# Designing a nanobody against a DUF1493 family protein

The target was a bacterial protein of the DUF1493 family, and the sequence used may represent a single domain of it.

Target sequence: MDIDATVHGLIEKHFWKMDNDTSLSDGDHVVLPEDMNSFLNDYSESLNVYIESFNFRRYFPNTGIWVLPNAILPEYLKTDHHKPEPLTVQMFIESAKAGRWLYD

The site combined helical and loop surfaces. A helical stretch of the target offered polar N37, N41 and S44, acidic D42 and E45, and hydrophobic L40. The following loop ran through Y50, I51, E52 and F54, with F56 just beyond. The binder was a nanobody of 126 residues, numbered sequentially along the chain rather than by an antibody convention.

Starting nanobody: EVQLVESGGGLVQAGDSLRLSCTASGRTPGIAVMAWFRQAPGKEREFVSVIILRDGGTDYADSVRGRFSISADSAKNTVYLQMNSLKPEDTAVYYCAVAYFPSGGGYDSESNFKHWGQGTQVTVSS

This is the structural model for those sequences.
Amino acid sequence: MDIDATVHGLIEKHFWKMDNDTSLSDGDHVVLPEDMNSFLNDYSESLNVYIESFNFRRYFPNTGIWVLPNAILPEYLKTDHHKPEPLTVQMFIESAKAGRWLYD
Amino acid sequence: EVQLVESGGGLVQAGDSLRLSCTASGRTPGIAVMAWFRQAPGKEREFVSVIILRDGGTDYADSVRGRFSISADSAKNTVYLQMNSLKPEDTAVYYCAVAYFPSGGGYDSESNFKHWGQGTQVTVSS
């Protein structure tokens, strides 16, 4: 199995053609978070990569649409206060080579 | 390929209890999340409960909170749903679902889950 080609095939299937250094989470090629879920599950299964440690909100922070304070909201509704960290195609390639998510 | 098999459905009276189970079999790269959804006749499938296998974290739809309890045996890739104080409104086909990573959003979205069971019927008569 050619890992690089498989990752790029999955990227094109779910999004569009990207270079290895292209970020999915910031810059000019930001993807929709809802499409990311389908990609991540497909990636894990196709390449047998253990991704349970993947931290979604690190790359796609919750910007908050609730008027309520975070202290009284369920965790999944709380507002995040950090900028998105870069999430590049290369990171998926390296994690697939390792068999597990490397960037937790 | 992963296959999910639900069991434990049936016909019961209002106020009764049922316990559903769902086992994932086949090749499974690290299942991280298991969930239950349900679909009543003429309605869209809706979220019921979720468990995150790594830390045991759980969540529930408001309509079942306090009555339903989700648990798992991660060594057996099996999730359970204990349904107490059943109401006619709980009548539905119940589906289990799995995902390979914890979602950053709410678990009420079907798109967060990769594999689904074929469902088990729960009917609660008054």

At the start, most contacts came from the binder's third complementarity-determining loop, CDR3. Its Y100 and F101 lay against the target's helix and I51, while its N112, K114 and H115 made polar contacts along the helix. All structures and binding effects described here were computed, and however plausible, none was measured.

Each candidate carried one or more replacements in the binder and was compared with the template, meaning the best design up to that point.

## 1. Candidate P29N

Predicted binding was much weaker with P29N, in CDR1. The proline had only grazed target Y50, yet with asparagine the model could not place the binder reliably. So light a contact did not explain the loss. Proline restricts the backbone, and it may have helped to hold the loop in shape.

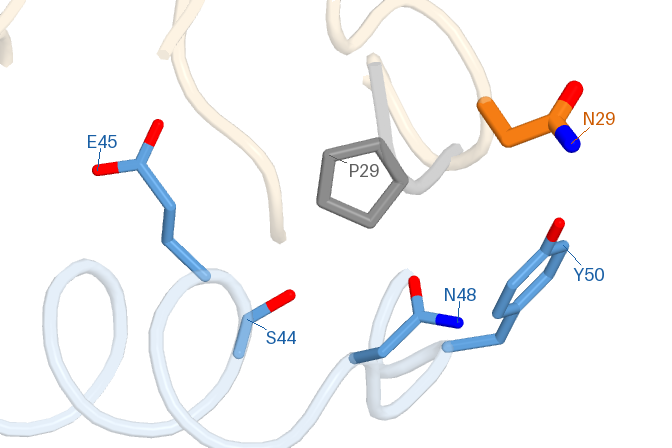
P29N laid onto the earlier design's pose near target S44, E45, N48 and Y50, with the old side chain gray, the new one orange and target residues blue. Each close-up shows one of several predicted models, with close polar atoms joined by dashes; the text goes by what most predictions agree on, which may be fewer bonds.

## 2. Candidate G30I

G30I, at the next CDR1 position, underperformed badly in silico. The glycine had made marginal contact with target Y50, and the variant had no dependable binding geometry. Glycine can adopt backbone angles that a branched residue such as isoleucine cannot, which offered one possible explanation.

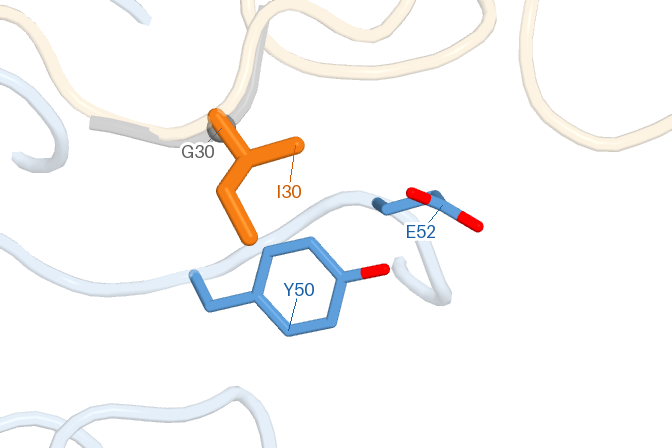
G30I beside target Y50 and E52.

## 3. Candidate R27K, Y100F, G106P

Combining R27K in CDR1 with Y100F and G106P in CDR3 made the nanobody far less likely to bind, by the model. Binder R27 had brushed target N48, and G106 had no lasting contact. Y100 had hydrogen-bonded to target E45, an interaction for which phenylalanine lacks the hydroxyl. With no trustworthy complex and three simultaneous changes, the cause remained open.

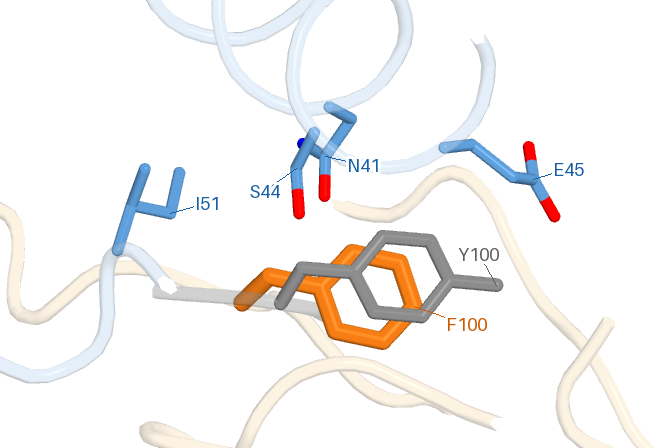
Y100F among target N41, S44, E45 and I51.

## 4. Candidate Y100L

On its own, Y100L was expected to hurt considerably. The tyrosine had rested against target N41, S44, E45 and I51, hydrogen-bonding to E45 and, through its backbone, to N41. The leucine variant found no convincing position on the target. This template apparently relied on the ring, its hydroxyl or both.

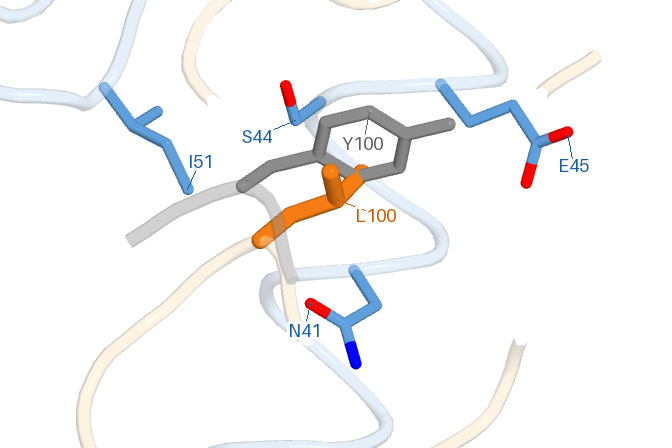
Y100L with target N41, S44, E45 and I51.

## 5. Candidate F101Q, P102Y, K114H

The CDR3 replacements F101Q, P102Y and K114H gave what was expected to be a much weaker binder. Binder F101 had nestled among target N37, L40, N41 and I51, P102 had leaned on E52, and K114 had formed salt bridges with D42 and E45. No reliable complex emerged. Glutamine is polar and histidine mostly uncharged, so hydrophobic packing and charge pairing may both have suffered.

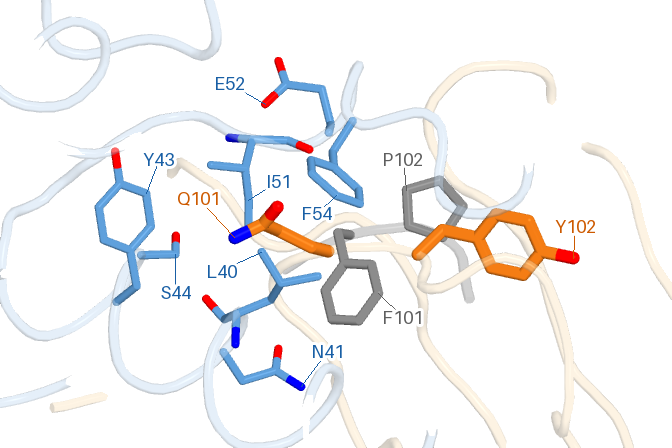
F101Q and P102Y laid onto the earlier design's pose, near target L40, N41, Y43, S44, I51, E52 and F54.

## 6. Candidate K114R

With K114R, predicted binding was stronger. Like lysine, the arginine lay against target N41 and formed salt bridges with D42 and E45, but it also made close packing contact with D42. Its longer side chain and broad guanidinium group probably fitted the acidic pair better. This candidate became the template.

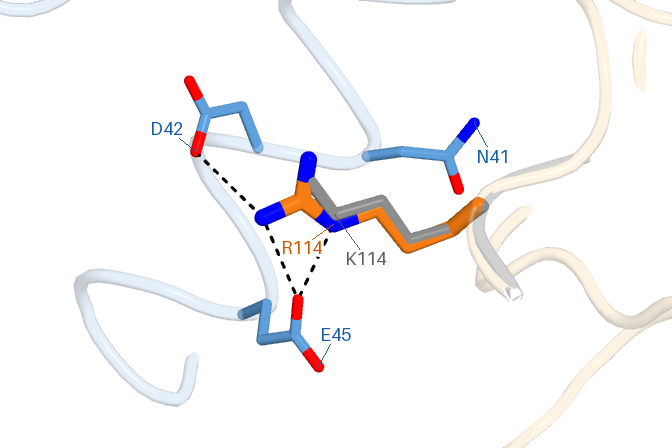
K114R facing target N41, D42 and E45.

## 7. Candidate G30L, Y100N, P102L

Together, G30L, Y100N and P102L underperformed the new template by a wide margin in silico. The original residues had reached target Y50, the surface around N41 and E45, and E52, respectively. The variant's placement was too uncertain to show new contacts. Losing the ring at 100 or altering either loop's flexibility could have been responsible.

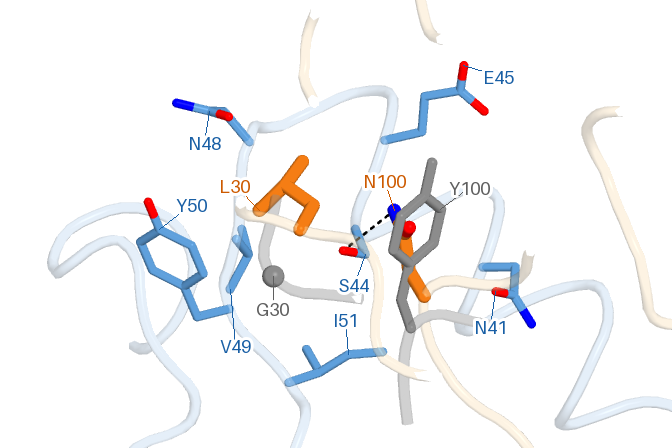
Y100N and G30L near target N41, S44, E45, N48, V49, Y50 and I51.

## 8. Candidate S103F

S103F, in CDR3, made the nanobody more likely to bind, by the model. Serine had only skimmed target F56, whereas phenylalanine settled against N37, and binder N112 gained packing against N37 too. The larger side chain presumably covered helix surface that serine had left open. The template now carried K114R and S103F.

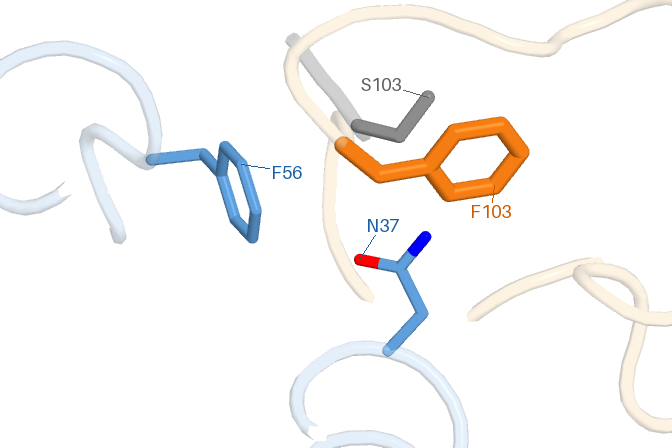
S103F with target N37 and F56.

## 9. Candidate P29N, G30I, F101I

Predicted binding became far weaker when P29N, G30I and F101I were combined. In this template, binder P29 rested on target Y50, G30 grazed E52, and F101 reached F54 as well as N37, L40, N41 and I51. The variant yielded no credible complex, so the damage could not be traced to particular contacts.

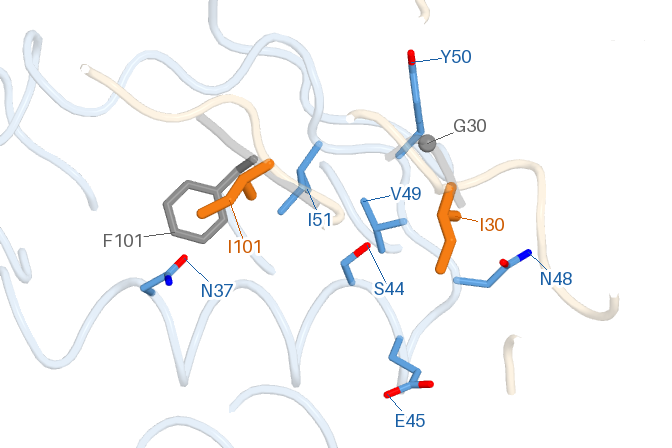
F101I and G30I near target N37, S44, E45, N48, V49, Y50 and I51.

## 10. Candidate G30I

Made alone in the current template, G30I was expected to hurt. This time the complex could be modelled, and isoleucine pressed against target Y50 and E52, where glycine had merely brushed E52. More contact therefore did not mean a better design, perhaps because the loop paid a conformational price for it.

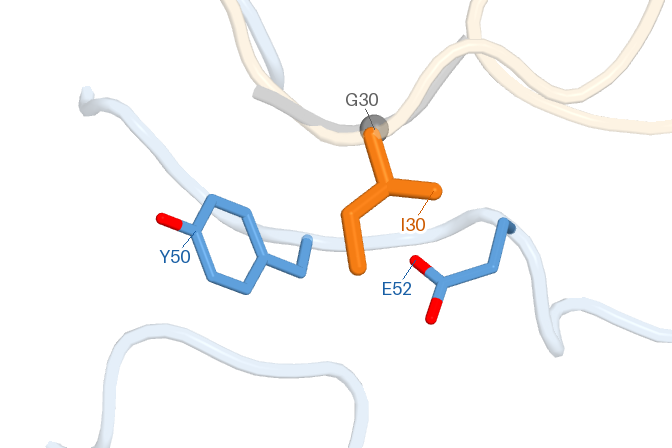
G30I alongside target Y50 and E52.

## 11. Candidate F101I

F101I alone left the nanobody much less likely to bind, by the model. The phenylalanine had spanned target N37, L40 and N41 on the helix and I51 and F54 on the loop. With isoleucine, no dependable arrangement was found. Hydrophobicity was evidently insufficient, and the reach and flat face of the ring probably mattered.

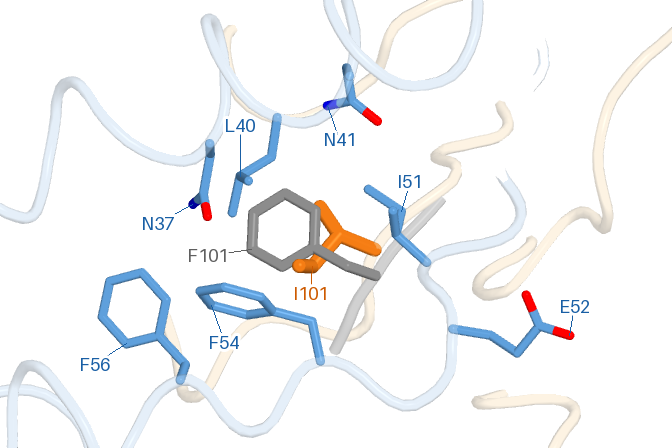
F101I among target N37, L40, N41, I51, E52, F54 and F56.

## 12. Candidate P29N

Tried singly in the current template, P29N underperformed in silico. Asparagine lay against target Y50 just as proline had, so the contacts did not account for the decline. The result again suggested a role for proline's rigidity, although the penalty was smaller than in the starting design.

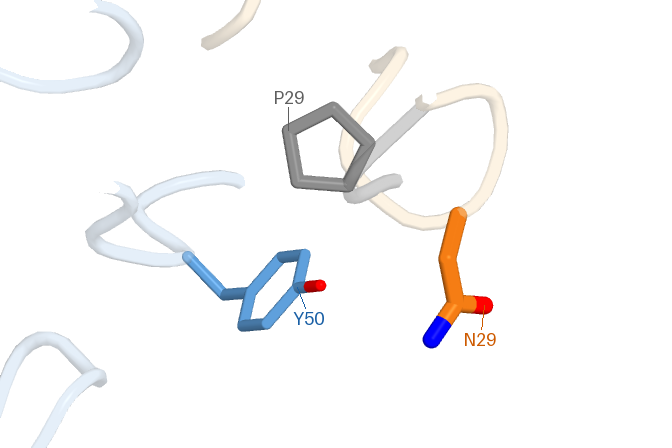
P29N beside target Y50, with the old binder laid onto the new pose.

## 13. Candidate G30I, Y100L, F101I

The combination of G30I, Y100L and F101I was expected to be a far weaker binder. It filled the position next to target E52 and removed the aromatic rings that had covered N41 and I51. The model could not settle on a complex, in keeping with the penalty each replacement had carried alone.

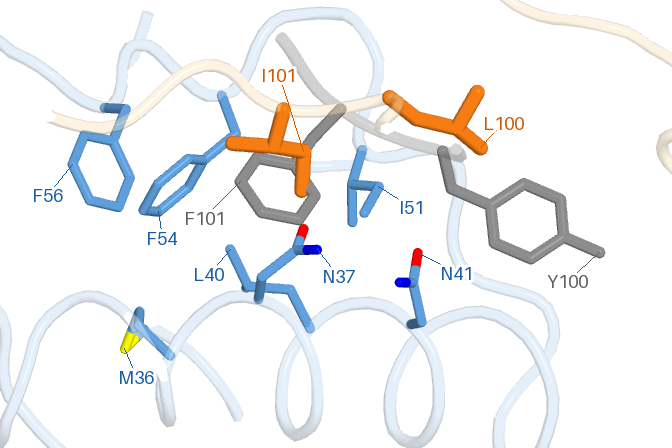
F101I and Y100L near target M36, N37, L40, N41, I51, F54 and F56.

## 14. Candidate Y100W, F101H, P102K

Predicted binding was weaker with Y100W, F101H and P102K. Tryptophan kept the contacts with target S44 and E45, including the hydrogen bond to E45, and gained a backbone-to-backbone hydrogen bond with E52, but it lost N41 and I51. Histidine hydrogen-bonded to target N37 and stayed against L40 and I51 while losing N41 and F54. Lysine gave up proline's contact with E52 and only skimmed F54 and F56.

Elsewhere, binder R114 gained a hydrogen bond to target S38 but no longer lay against D42. Binder N112 lost its packing with N37 and its backbone hydrogen bond to N41. The new polar contacts apparently did not repay the looser fit around N41.

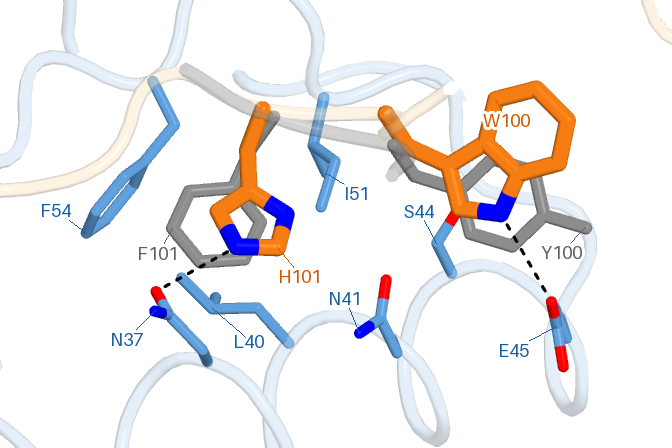
F101H and Y100W with target N37, L40, N41, S44, E45, I51 and F54.

## 15. Candidate R27F, G105N, R114A

With R27F, G105N and R114A, the nanobody was less likely to bind, by the model. Position 27 lost its faint contacts with target S44 and N48, while the new asparagine only brushed N37 and Y76. Alanine at 114 still touched target N41 but could not form the salt bridges to D42 and E45. That loss was a plausible contributor, though it was not tested alone.

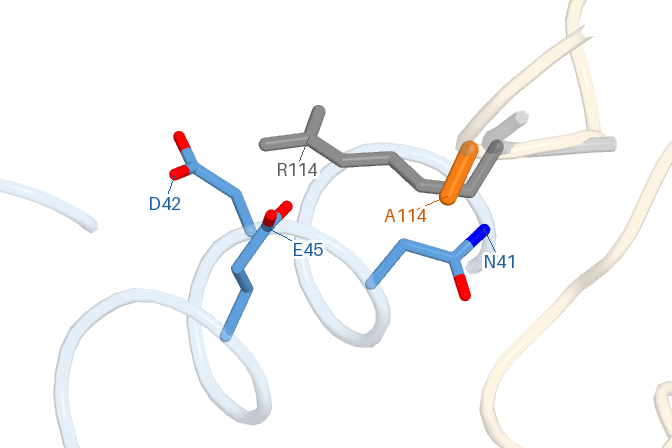
R114A opposite target N41, D42 and E45.

## 16. Candidate G30K

G30K was expected to give a weaker binder. Glycine had grazed target E52, and lysine made only glancing contact with Y50 and E52, forming no salt bridge despite the nearby acid. Since a charged side chain and a hydrophobic one had each fared poorly, the position seemed to need glycine's small size or flexibility.

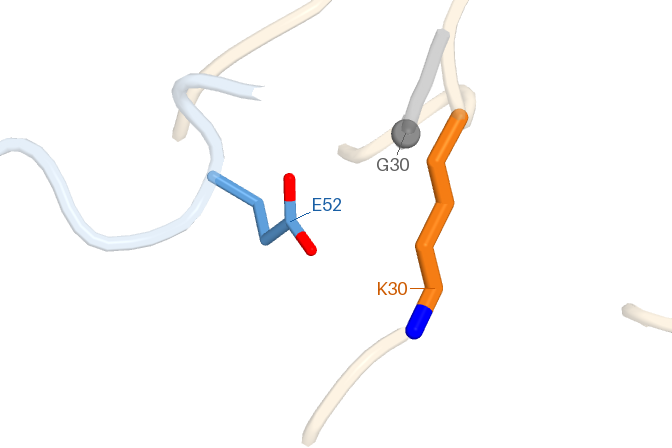
G30K near target E52.

## 17. Candidate R27S

The single replacement R27S underperformed in silico. Arginine had lightly touched target S44 and N48, whereas serine kept no consistent contact. Those slight contacts explained little, but a long, positive side chain may have been useful beside this acidic surface.

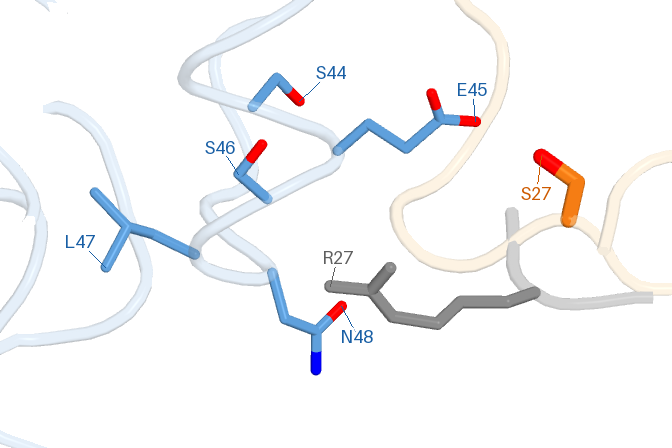
R27S near target S44, E45, S46, L47 and N48.

## 18. Candidate Y100L, F103L, G104W

Y100L, F103L and G104W together outperformed the template in silico. Glycine 104 had only brushed target F56 and R57. Tryptophan there lay against P33, E34, F56 and F60, and its backbone hydrogen-bonded to N37. Leucine 103 preserved the packing against target N37. Leucine 100 gave up all of tyrosine's contacts and instead formed a backbone-to-backbone hydrogen bond with target E52. Binder P102 lost its contact with E52, and N112 lost its hydrogen bond and packing with N37.

Y100L had been very damaging alone in the starting design, so its effect appeared to depend on context. The large indole may have compensated by covering a mostly hydrophobic patch, but no candidate isolated its contribution. All three replacements entered the template.

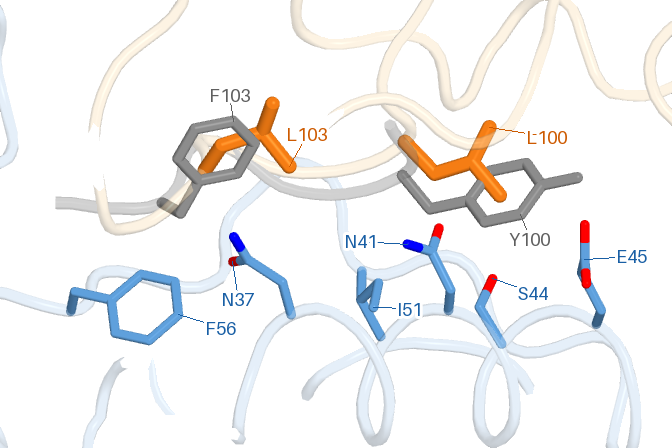
Y100L and F103L with target N37, N41, S44, E45, I51 and F56.

## 19. Candidate G106L

G106L was expected to hurt greatly. The glycine had no persistent contact with the target, and leucine merely grazed target Y76. The contacts did not explain so large a decline, though glycine may have allowed a turn that positioned the rest of CDR3.

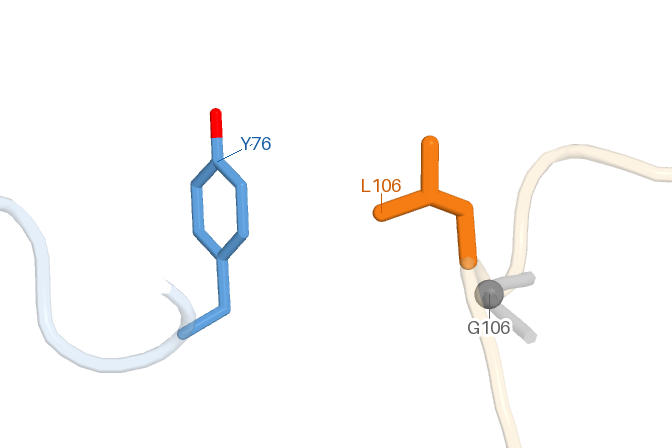
G106L beside target Y76.

## The final design and what the target favored

Candidate 18 was the best design overall, differing from the start by Y100L, S103L, G104W and K114R. Its predicted binding was much stronger than that of the starting nanobody, and its interface was modelled with confidence.

Final nanobody: EVQLVESGGGLVQAGDSLRLSCTASGRTPGIAVMAWFRQAPGKEREFVSVIILRDGGTDYADSVRGRFSISADSAKNTVYLQMNSLKPEDTAVYYCAVALFPLWGGYDSESNFRHWGQGTQVTVSS

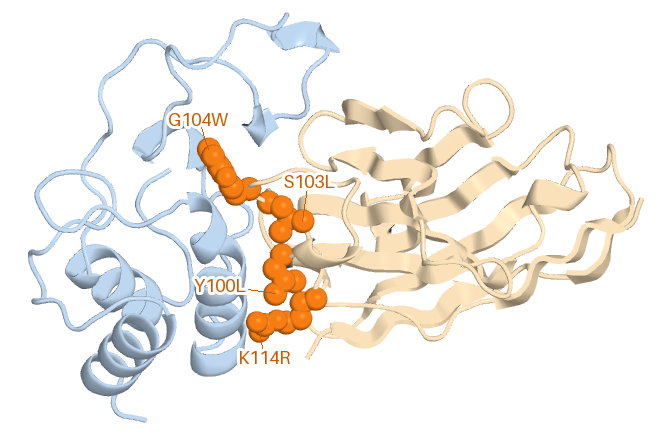
The whole final complex, with the target pale blue, the binder pale orange and side chains that differ from the start as orange spheres.

The predictions favored a CDR3 that combined aromatic packing with charge pairing. Binder position 101 was best served by phenylalanine, which finally lay among target N37, L40, N41, I51 and F56. Position 114 favored arginine opposite target D42 and E45, with binder H115 also hydrogen-bonding to E45. At 103, a sizeable hydrophobic side chain covered target N37. Tryptophan at 104 reached target P33, E34, F56 and F60, although it was tested only alongside the leucines at 100 and 103. Outside that combination, the predictions preferred tyrosine at 100.

In CDR1, they favored keeping R27, which in the final complex hydrogen-bonded to target S44 and to the backbone of S44 and V49, while binder A32 rested on target E52. The changes to avoid, by the model, were removing the ring at 101, giving up the positive charge at 114, and replacing P29, G30 or G106, residues that made little contact but probably shaped the binding loops.